Mutating a minibinder against the SH2 domain of adapter protein D

A conserved arginine, the residue SH2 domains typically use to hold phosphotyrosine, marks this binding site. The target is the SH2 domain of mouse SH2 domain-containing adapter protein D, and a 63-residue minibinder meets that arginine with a glutamate. All structures and binding outcomes here are computed predictions, with nothing measured.

Target sequence: WFHGPLSRAEAENLLSLCKEGSYLVRLSETRAQDCILSLRSNQGSMHLKFARTRENQVVLGQHSGPFPSIPELVLHYSARPLPVQGAEHLALLYPV

Starting binder: GNPVIEELTREEYIEAIGEPVEENSPPHIFIEFFPDGGVTVYEHRNKRFTRLTFKTEADFLAQ

Predicted starting complex, target first:
């Protein structure tokens, strides 16, 4: 599910063939240090930028738990709904 | 609180998200969380480009 550099348009092309709960992680092509979680919902694609805490841990906003790494965050939300408005019914179910 | 809602031109939207997009592109949402708790949502739908700015994540989740 980790793709390295991948554009938004390419990510959407991959996800358009997939069902809701399909996801991938990619690097931003324009902000090389930014990692993006891209996922398929029934209303279109969603692109969530990971953030880092002062302790250099990974979060998806203030309501996600901090995680030491992206793989641990992804594992956590593979079994639990995302802590994001508009995606509370989604988990990271189907790696692309 | 309510977000600040702004309609952007395609060029403004491209500059903000840093990626090309066409008016007929499929709908999408881009969400950026900030260390100060702010959330910015960029939405492309129905040939429109919108930016929603929330002062806090709590305001965002209350939607």
């Amino acid at each position: 599910w980790f793709h390295g550099p991948l554009s938004r348009a390419e990510a959407e092309n991959l996800l358009s063939l997939c069902k809701e709960g399909s996801y991938l992680v990619r690097l931003s092509e324009t902000r090389a240090q930014d990692c993006i979680l891209s996922l398929r919902s029934n209303q279109g694609s969603m692109h969530l930028k990971f953030a880092r805490t002062r302790e250099n841990q990974v979060v998806l906003g203030q309501h996600s738990g901090p995680f030491p790494s992206i793989p641990e965050l992804v594992l956590h939300y593979s079994a639990r709904p995302l802590p994001v408005q508009g995606a509370e019914h989604l988990a990271l179910l189907y790696p692309v | 609180g309510n977000p600040v809602i702004e309609e952007l031109t395609r060029e403004e939207y491209i500059e903000a998200i840093g990626e090309p997009v066409e008016e007929n592109s499929p709908p999408h949402i881009f969400i950026e969380f900030f260390p100060d708790g702010g959330v910015t949502v960029y939405e492309h739908r129905n040939k429109r480009f919108t930016r929603l700015t929330f002062k806090t994540e709590a305001d965002f989740l209350a939607q």

The binder's second strand pairs with the backbone of target S45, H47 and K49. On one side, binder loop residue E19 forms salt bridges with target R8 and the conserved R26. On the other, the binder's second helix meets the target loops around Q62 and V84. Each variant is made from and compared with the parent sequence, meaning the best design so far.

The I29R variant is predicted to bind more tightly than the starting binder. Arginine keeps this strand position's backbone pairing with target S45 and H47 and adds hydrogen bonds to the backbone and side chain of target Q85, although binder V21 loses contact with target R8. A long polar side chain seems to suit this spot, and I29R joins the parent sequence.

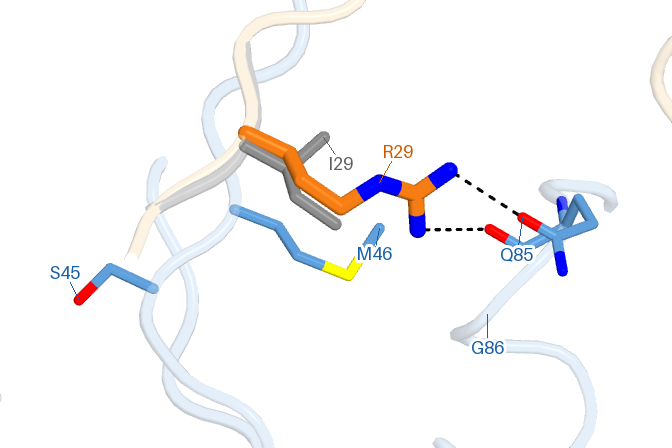
I29R, with the old side chain gray, the new one orange, and target S45, M46, Q85 and G86 blue. Only one of the repeated predictions is pictured each time, with dashes for its possible hydrogen bonds; the description keeps to bonds found in a majority of the models.

For H28Y, the predicted outcome is a large loss of affinity. The histidine, on the second strand, rests against target R8 and S45. Tyrosine is larger, but the variant has no reliable modelled pose, so contacts cannot explain the loss.

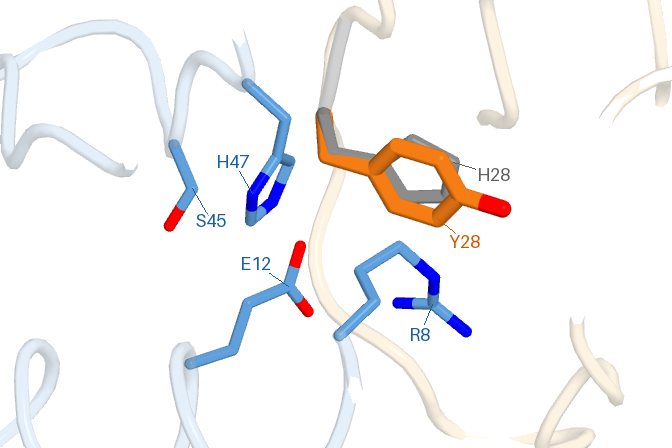
H28Y beside target R8, E12, S45 and H47.

As far as predicted binding goes, R29K is about neutral. Lysine keeps the strand pairing but gives up the hydrogen bonds to target Q85. This suggests that length or positive charge, which both residues offer, matters more than those bonds. The parent keeps arginine.

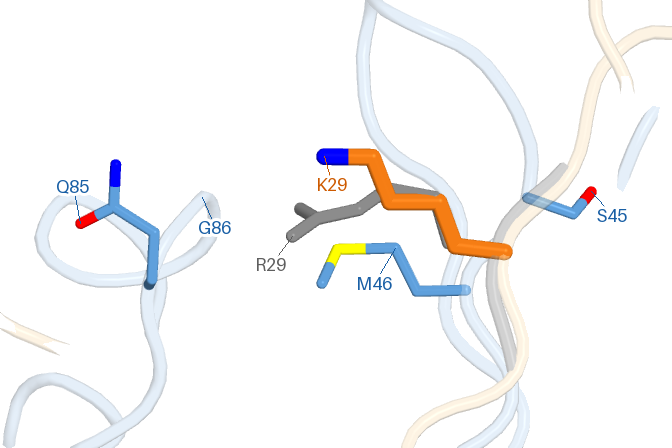
R29K beside target S45, M46, Q85 and G86.

Taken alone, I31T is expected to weaken binding. In the middle of the paired strand, threonine retains the backbone bonds to target H47 and K49 and still touches target L48. Being smaller and more polar, it probably makes a poorer partner for that leucine.

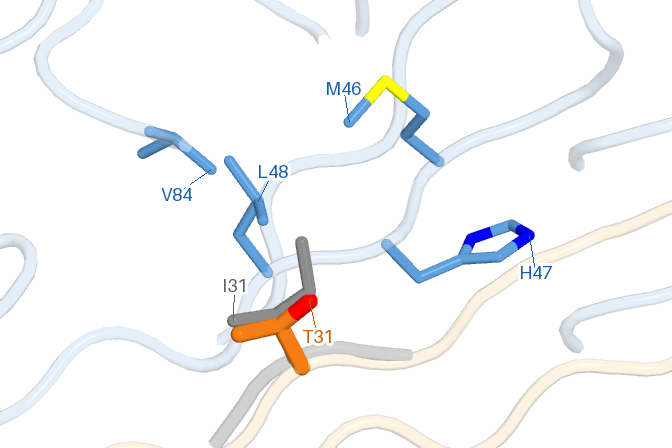
I31T beside target M46, H47, L48 and V84.

When L61S is evaluated, the computed call is unfavorable. Leucine on the second helix lies against target H63 and V84, whereas serine makes no lasting contact, so lost nonpolar packing is a likely cause. Binder P27 and H28 also lose contacts with target S45, and binder E32 loses a salt bridge to target R31.

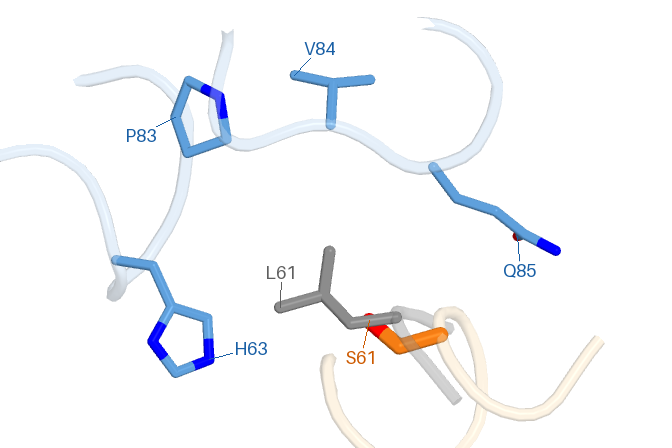
L61S beside target H63, P83, V84 and Q85.

The E19D+E32Y+F60L variant is predicted to bind far less tightly than the parent. It shortens the acid reaching target R8 and R26, removes the charge paired with target R31 and K49, and replaces the ring against target V84 and Q85. No dependable pose emerges, and the blame cannot be divided.

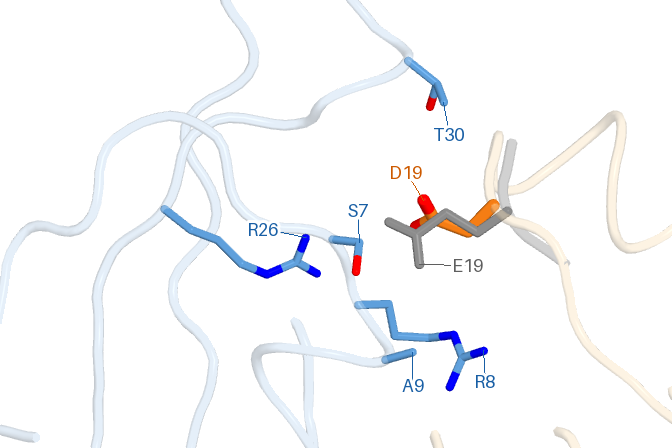
E19D beside target S7, R8, A9, R26 and T30.

For P26H+R29D+F60L, the prediction is a large loss of affinity. Binder P26, in a loop, only grazes target E12, while R29D reverses a charge near target Q85 and F60L again removes the helix's ring. The complex is too uncertain to show which matters most.

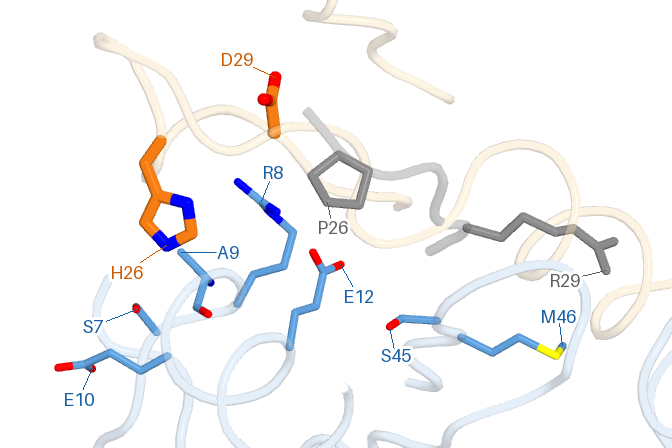
R29D and P26H laid onto the parent's pose, near target R8, E12, S45 and M46.

For predicted binding, F60L by itself is detrimental. Its pose is unresolved, but leucine plausibly covers target V84 and Q85 less well than a broad phenylalanine ring. Both triple variants containing it fare worse still, suggesting that their other mutations add harm.

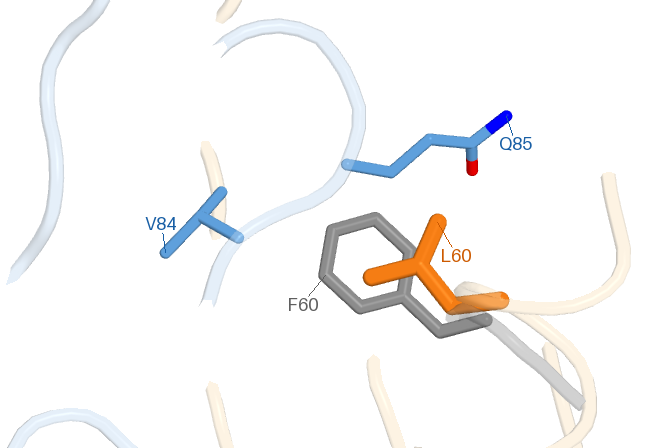
F60L beside target V84 and Q85.

Taken together, P27D+H28Y+E57Y is expected to weaken binding greatly. In the parent, binder P27 pairs with the backbone of target S45, binder H28 touches target R8 and S45, and binder E57 hydrogen-bonds to target Q62 and H63. The variant cannot be placed reliably, and no single cause is isolated.

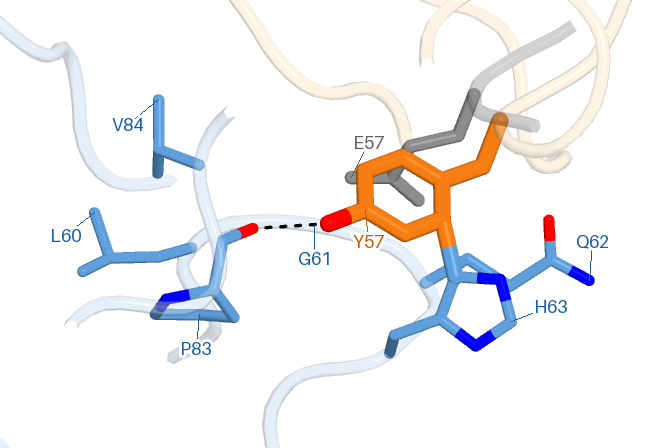
E57Y beside target G61, Q62, H63 and V84.

The computed verdict on I31S is unfavorable. There is no trustworthy pose, but serine offers target L48 even less nonpolar surface than threonine does, which fits a preference for hydrophobic bulk here.

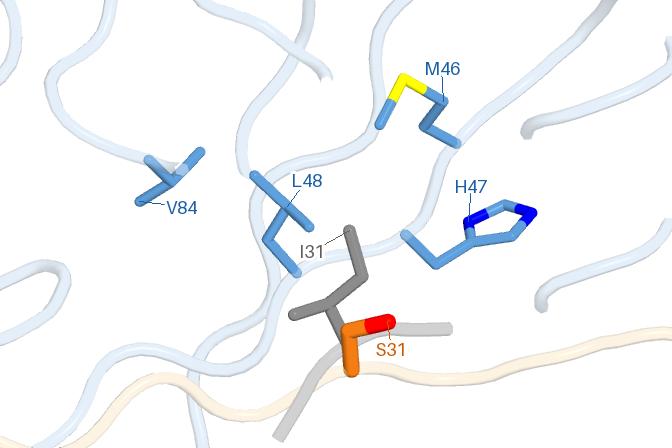
I31S beside target M46, H47, L48 and V84.

The I31E variant is predicted to bind far less tightly than the parent. Its placement is uncertain too. Burying a charge beside target L48 would be costly, which may explain why glutamate fares worse than the uncharged replacements.

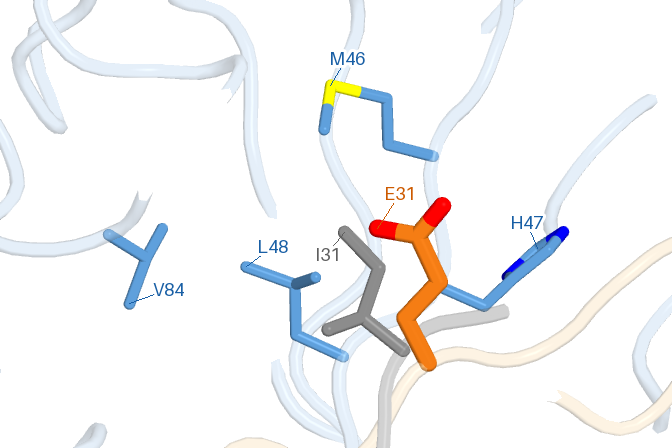
I31E beside target M46, H47, L48 and V84.

For E57L, the predicted outcome is a large drop in affinity. From the second helix, glutamate lies against target G61 and Q62 and hydrogen-bonds to the backbone of target Q62 and H63, as well as the H63 side chain. No clear pose results, but leucine's side chain cannot make those bonds, a likely reason for the drop.

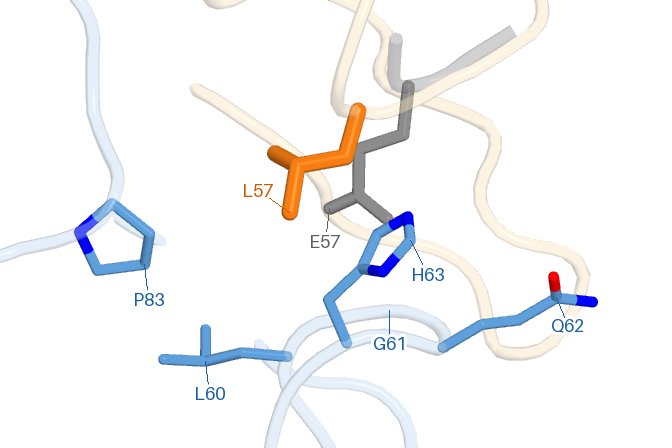
E57L beside target L60, G61, Q62 and H63.

As far as modelled binding goes, R29E+E57D+L61I is detrimental. Binder E29 keeps the strand pairing without bonding to target Q85. Binder D57 holds the target loop's backbone but loses the bond to its H63 side chain, and binder I61 touches target H63 but no longer V84. Elsewhere, binder Q63 leaves target Q85 while binder F30 gains target K49. Any of the losses could contribute.

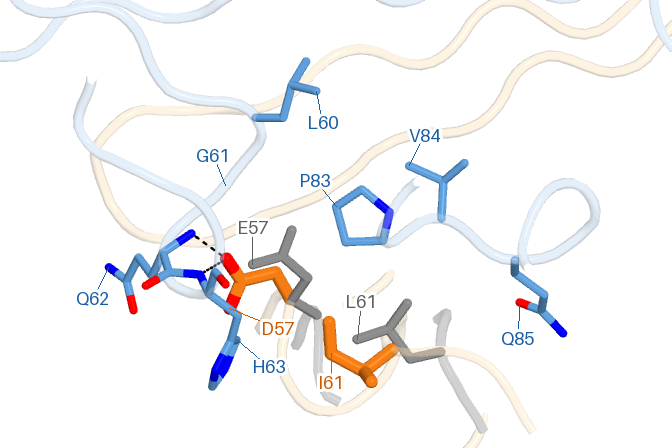
E57D and L61I beside target G61, Q62, H63 and V84.

As a set, R29Y+I31V+L52K is expected to weaken binding. Tyrosine trades the bonds to target Q85 for packing against target Q43 and M46, and the smaller valine still touches target L48. Binder position 52, on the fourth strand, has no stable target contact before or after. Binder E57 also loses its bond to the target H63 side chain, and binder L61 leaves target V84. The individual effects remain unseparated.

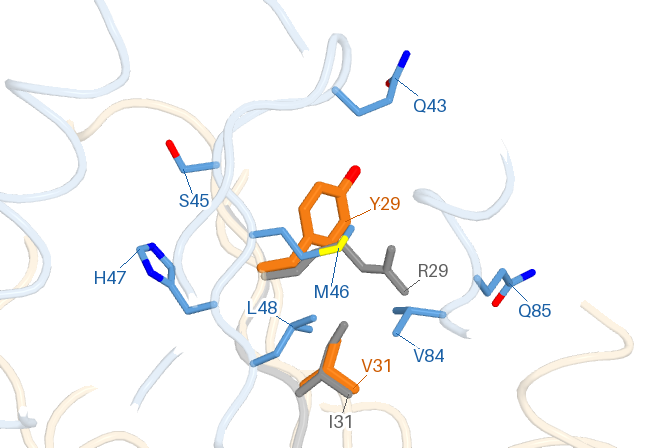
R29Y and I31V beside target Q43, M46, L48 and Q85.

When G18Y+E19A+P20K is evaluated, the computed call is strongly unfavorable. The parent's loop brushes target T30 through G18, bridges to target R8 and R26 through E19, and bonds to target R8 through the P20 backbone. Removing an acid and adding lysine near arginines looks costly, though replacing glycine and proline could also reshape the loop. No reliable pose settles the question.

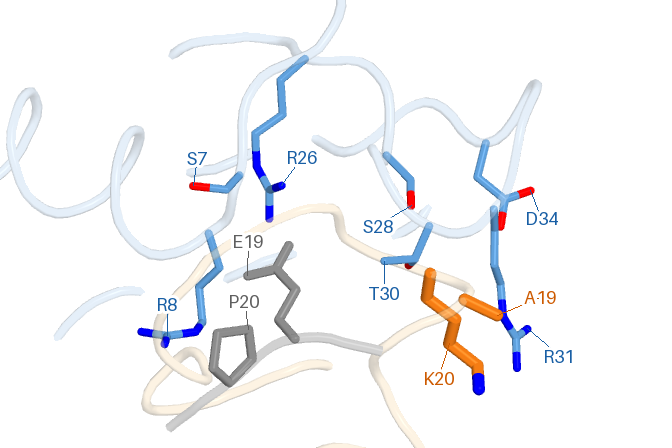
E19A and P20K laid onto the parent's pose, near target R8, R26, T30 and R31.

The H28T variant is predicted to bind far less tightly than the parent. Threonine may be too short to replace a ring against target R8 and S45, although the modelled complex is too uncertain to confirm this.

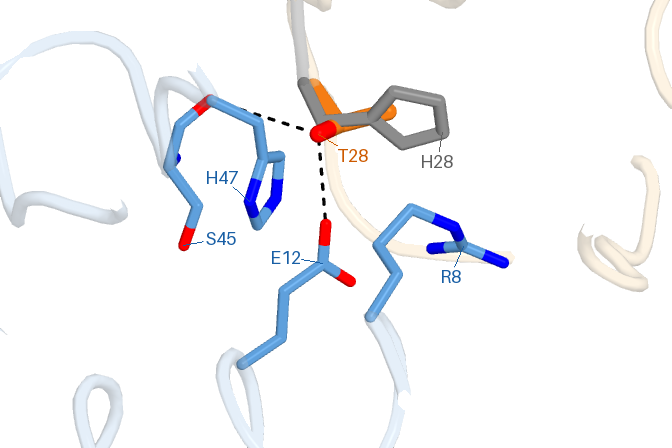
H28T beside target R8, E12, S45 and H47.

For P35L, the predicted outcome is a gain of affinity. Proline, in the loop after the paired strand, scarcely reaches target Q62. Leucine settles against target A51 and R52, and the backbone of binder D36 gains a hydrogen bond to target Q62. These additions apparently outweigh the lost salt bridges from binder E19 to target R8 and binder E32 to target R31, and the lost bond from binder E57 to the target H63 side chain. The parent sequence now carries I29R+P35L.

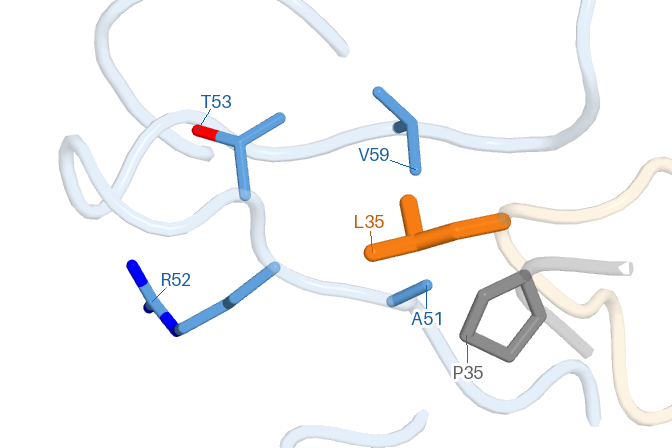
P35L beside target A51, R52, T53 and V59.

For predicted binding, N46D is strongly detrimental. This binder loop asparagine has no persistent contact with the target, and the variant gives no dependable pose, so the contacts leave the result unexplained.

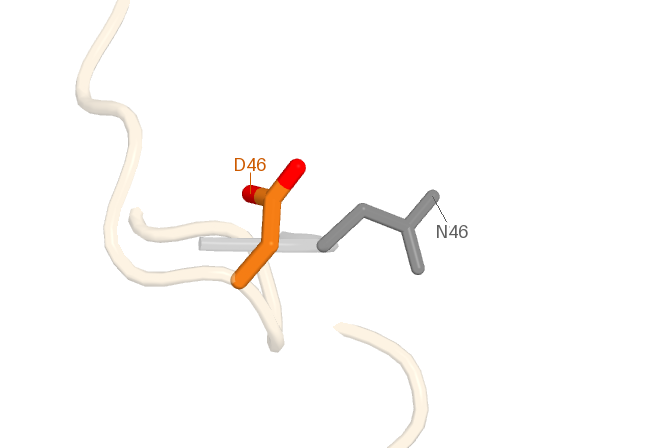
N46D, with no target residue close enough to be drawn.

Taken together, P20S+H28Y+L52K is expected to tighten binding greatly. Serine preserves the loop's backbone bond to target R8, and lysine makes no lasting target contact. Tyrosine keeps histidine's contacts with target R8 and S45 and extends to E12 and H47. Elsewhere, the backbone of binder E15 bonds to target R31, binder E22 forms a salt bridge with target R8, and binder F30 trades target R8 for I36. Binder P27 and F33 lose contacts with target S45 and G61, respectively.

Recall that H28Y alone is predicted to be very harmful in an earlier parent. Perhaps replacing proline lets the loop accommodate tyrosine, but L52K and the inherited P35L also distinguish the two cases, so no single mutation earns the credit. All three new mutations are carried forward.

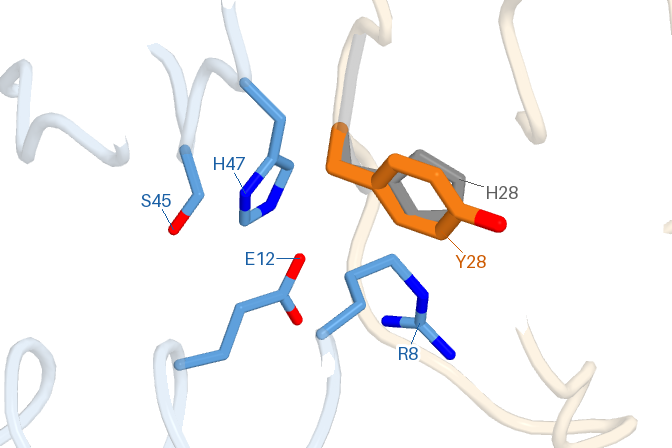
H28Y beside target R8, E12, S45 and H47.

The best design overall is P20S+H28Y+R29's original mutation I29R+P35L+L52K. Its interface is modelled with confidence, and it is predicted to bind far more tightly than the starting binder.

Final sequence: GNPVIEELTREEYIEAIGESVEENSPPYRFIEFFLDGGVTVYEHRNKRFTRKTFKTEADFLAQ

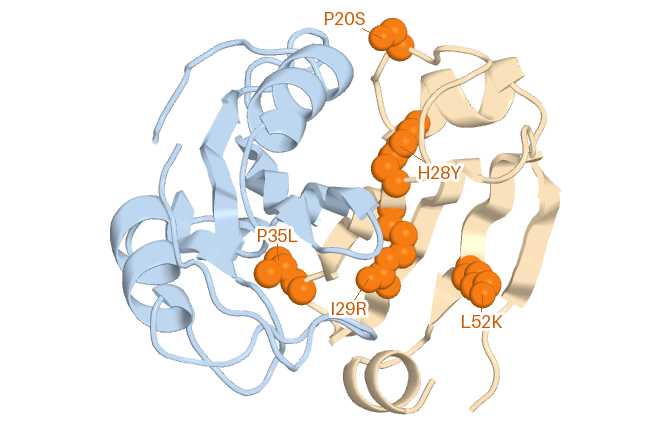
The final complex, with the target pale blue, the binder pale orange and side chains that differ from the start as orange spheres.

Against this target, the predictions favor a binder strand paired with target S45, H47 and K49, carrying a long positive side chain at position 29 and hydrophobic isoleucine at 31 against target L48. Just beyond it, they favor leucine at 35, which in the final design reaches target A51, R52, T53 and V59. On the binder's second helix, they favor glutamate at 57 for the backbone around target Q62, with phenylalanine at 60 and leucine at 61 covering target V84.

Facing target R26 and R8, the favored design presents the acids E19 and E22, though neither is tested alone. Binder position 28 appears to need a ring, with tyrosine favored only alongside the other final mutations. The predictions argue against polar or charged residues at binder position 31, smaller side chains at 28, 60 and 61, a nonpolar residue at 57 and, for reasons the contacts do not reveal, aspartate at 46.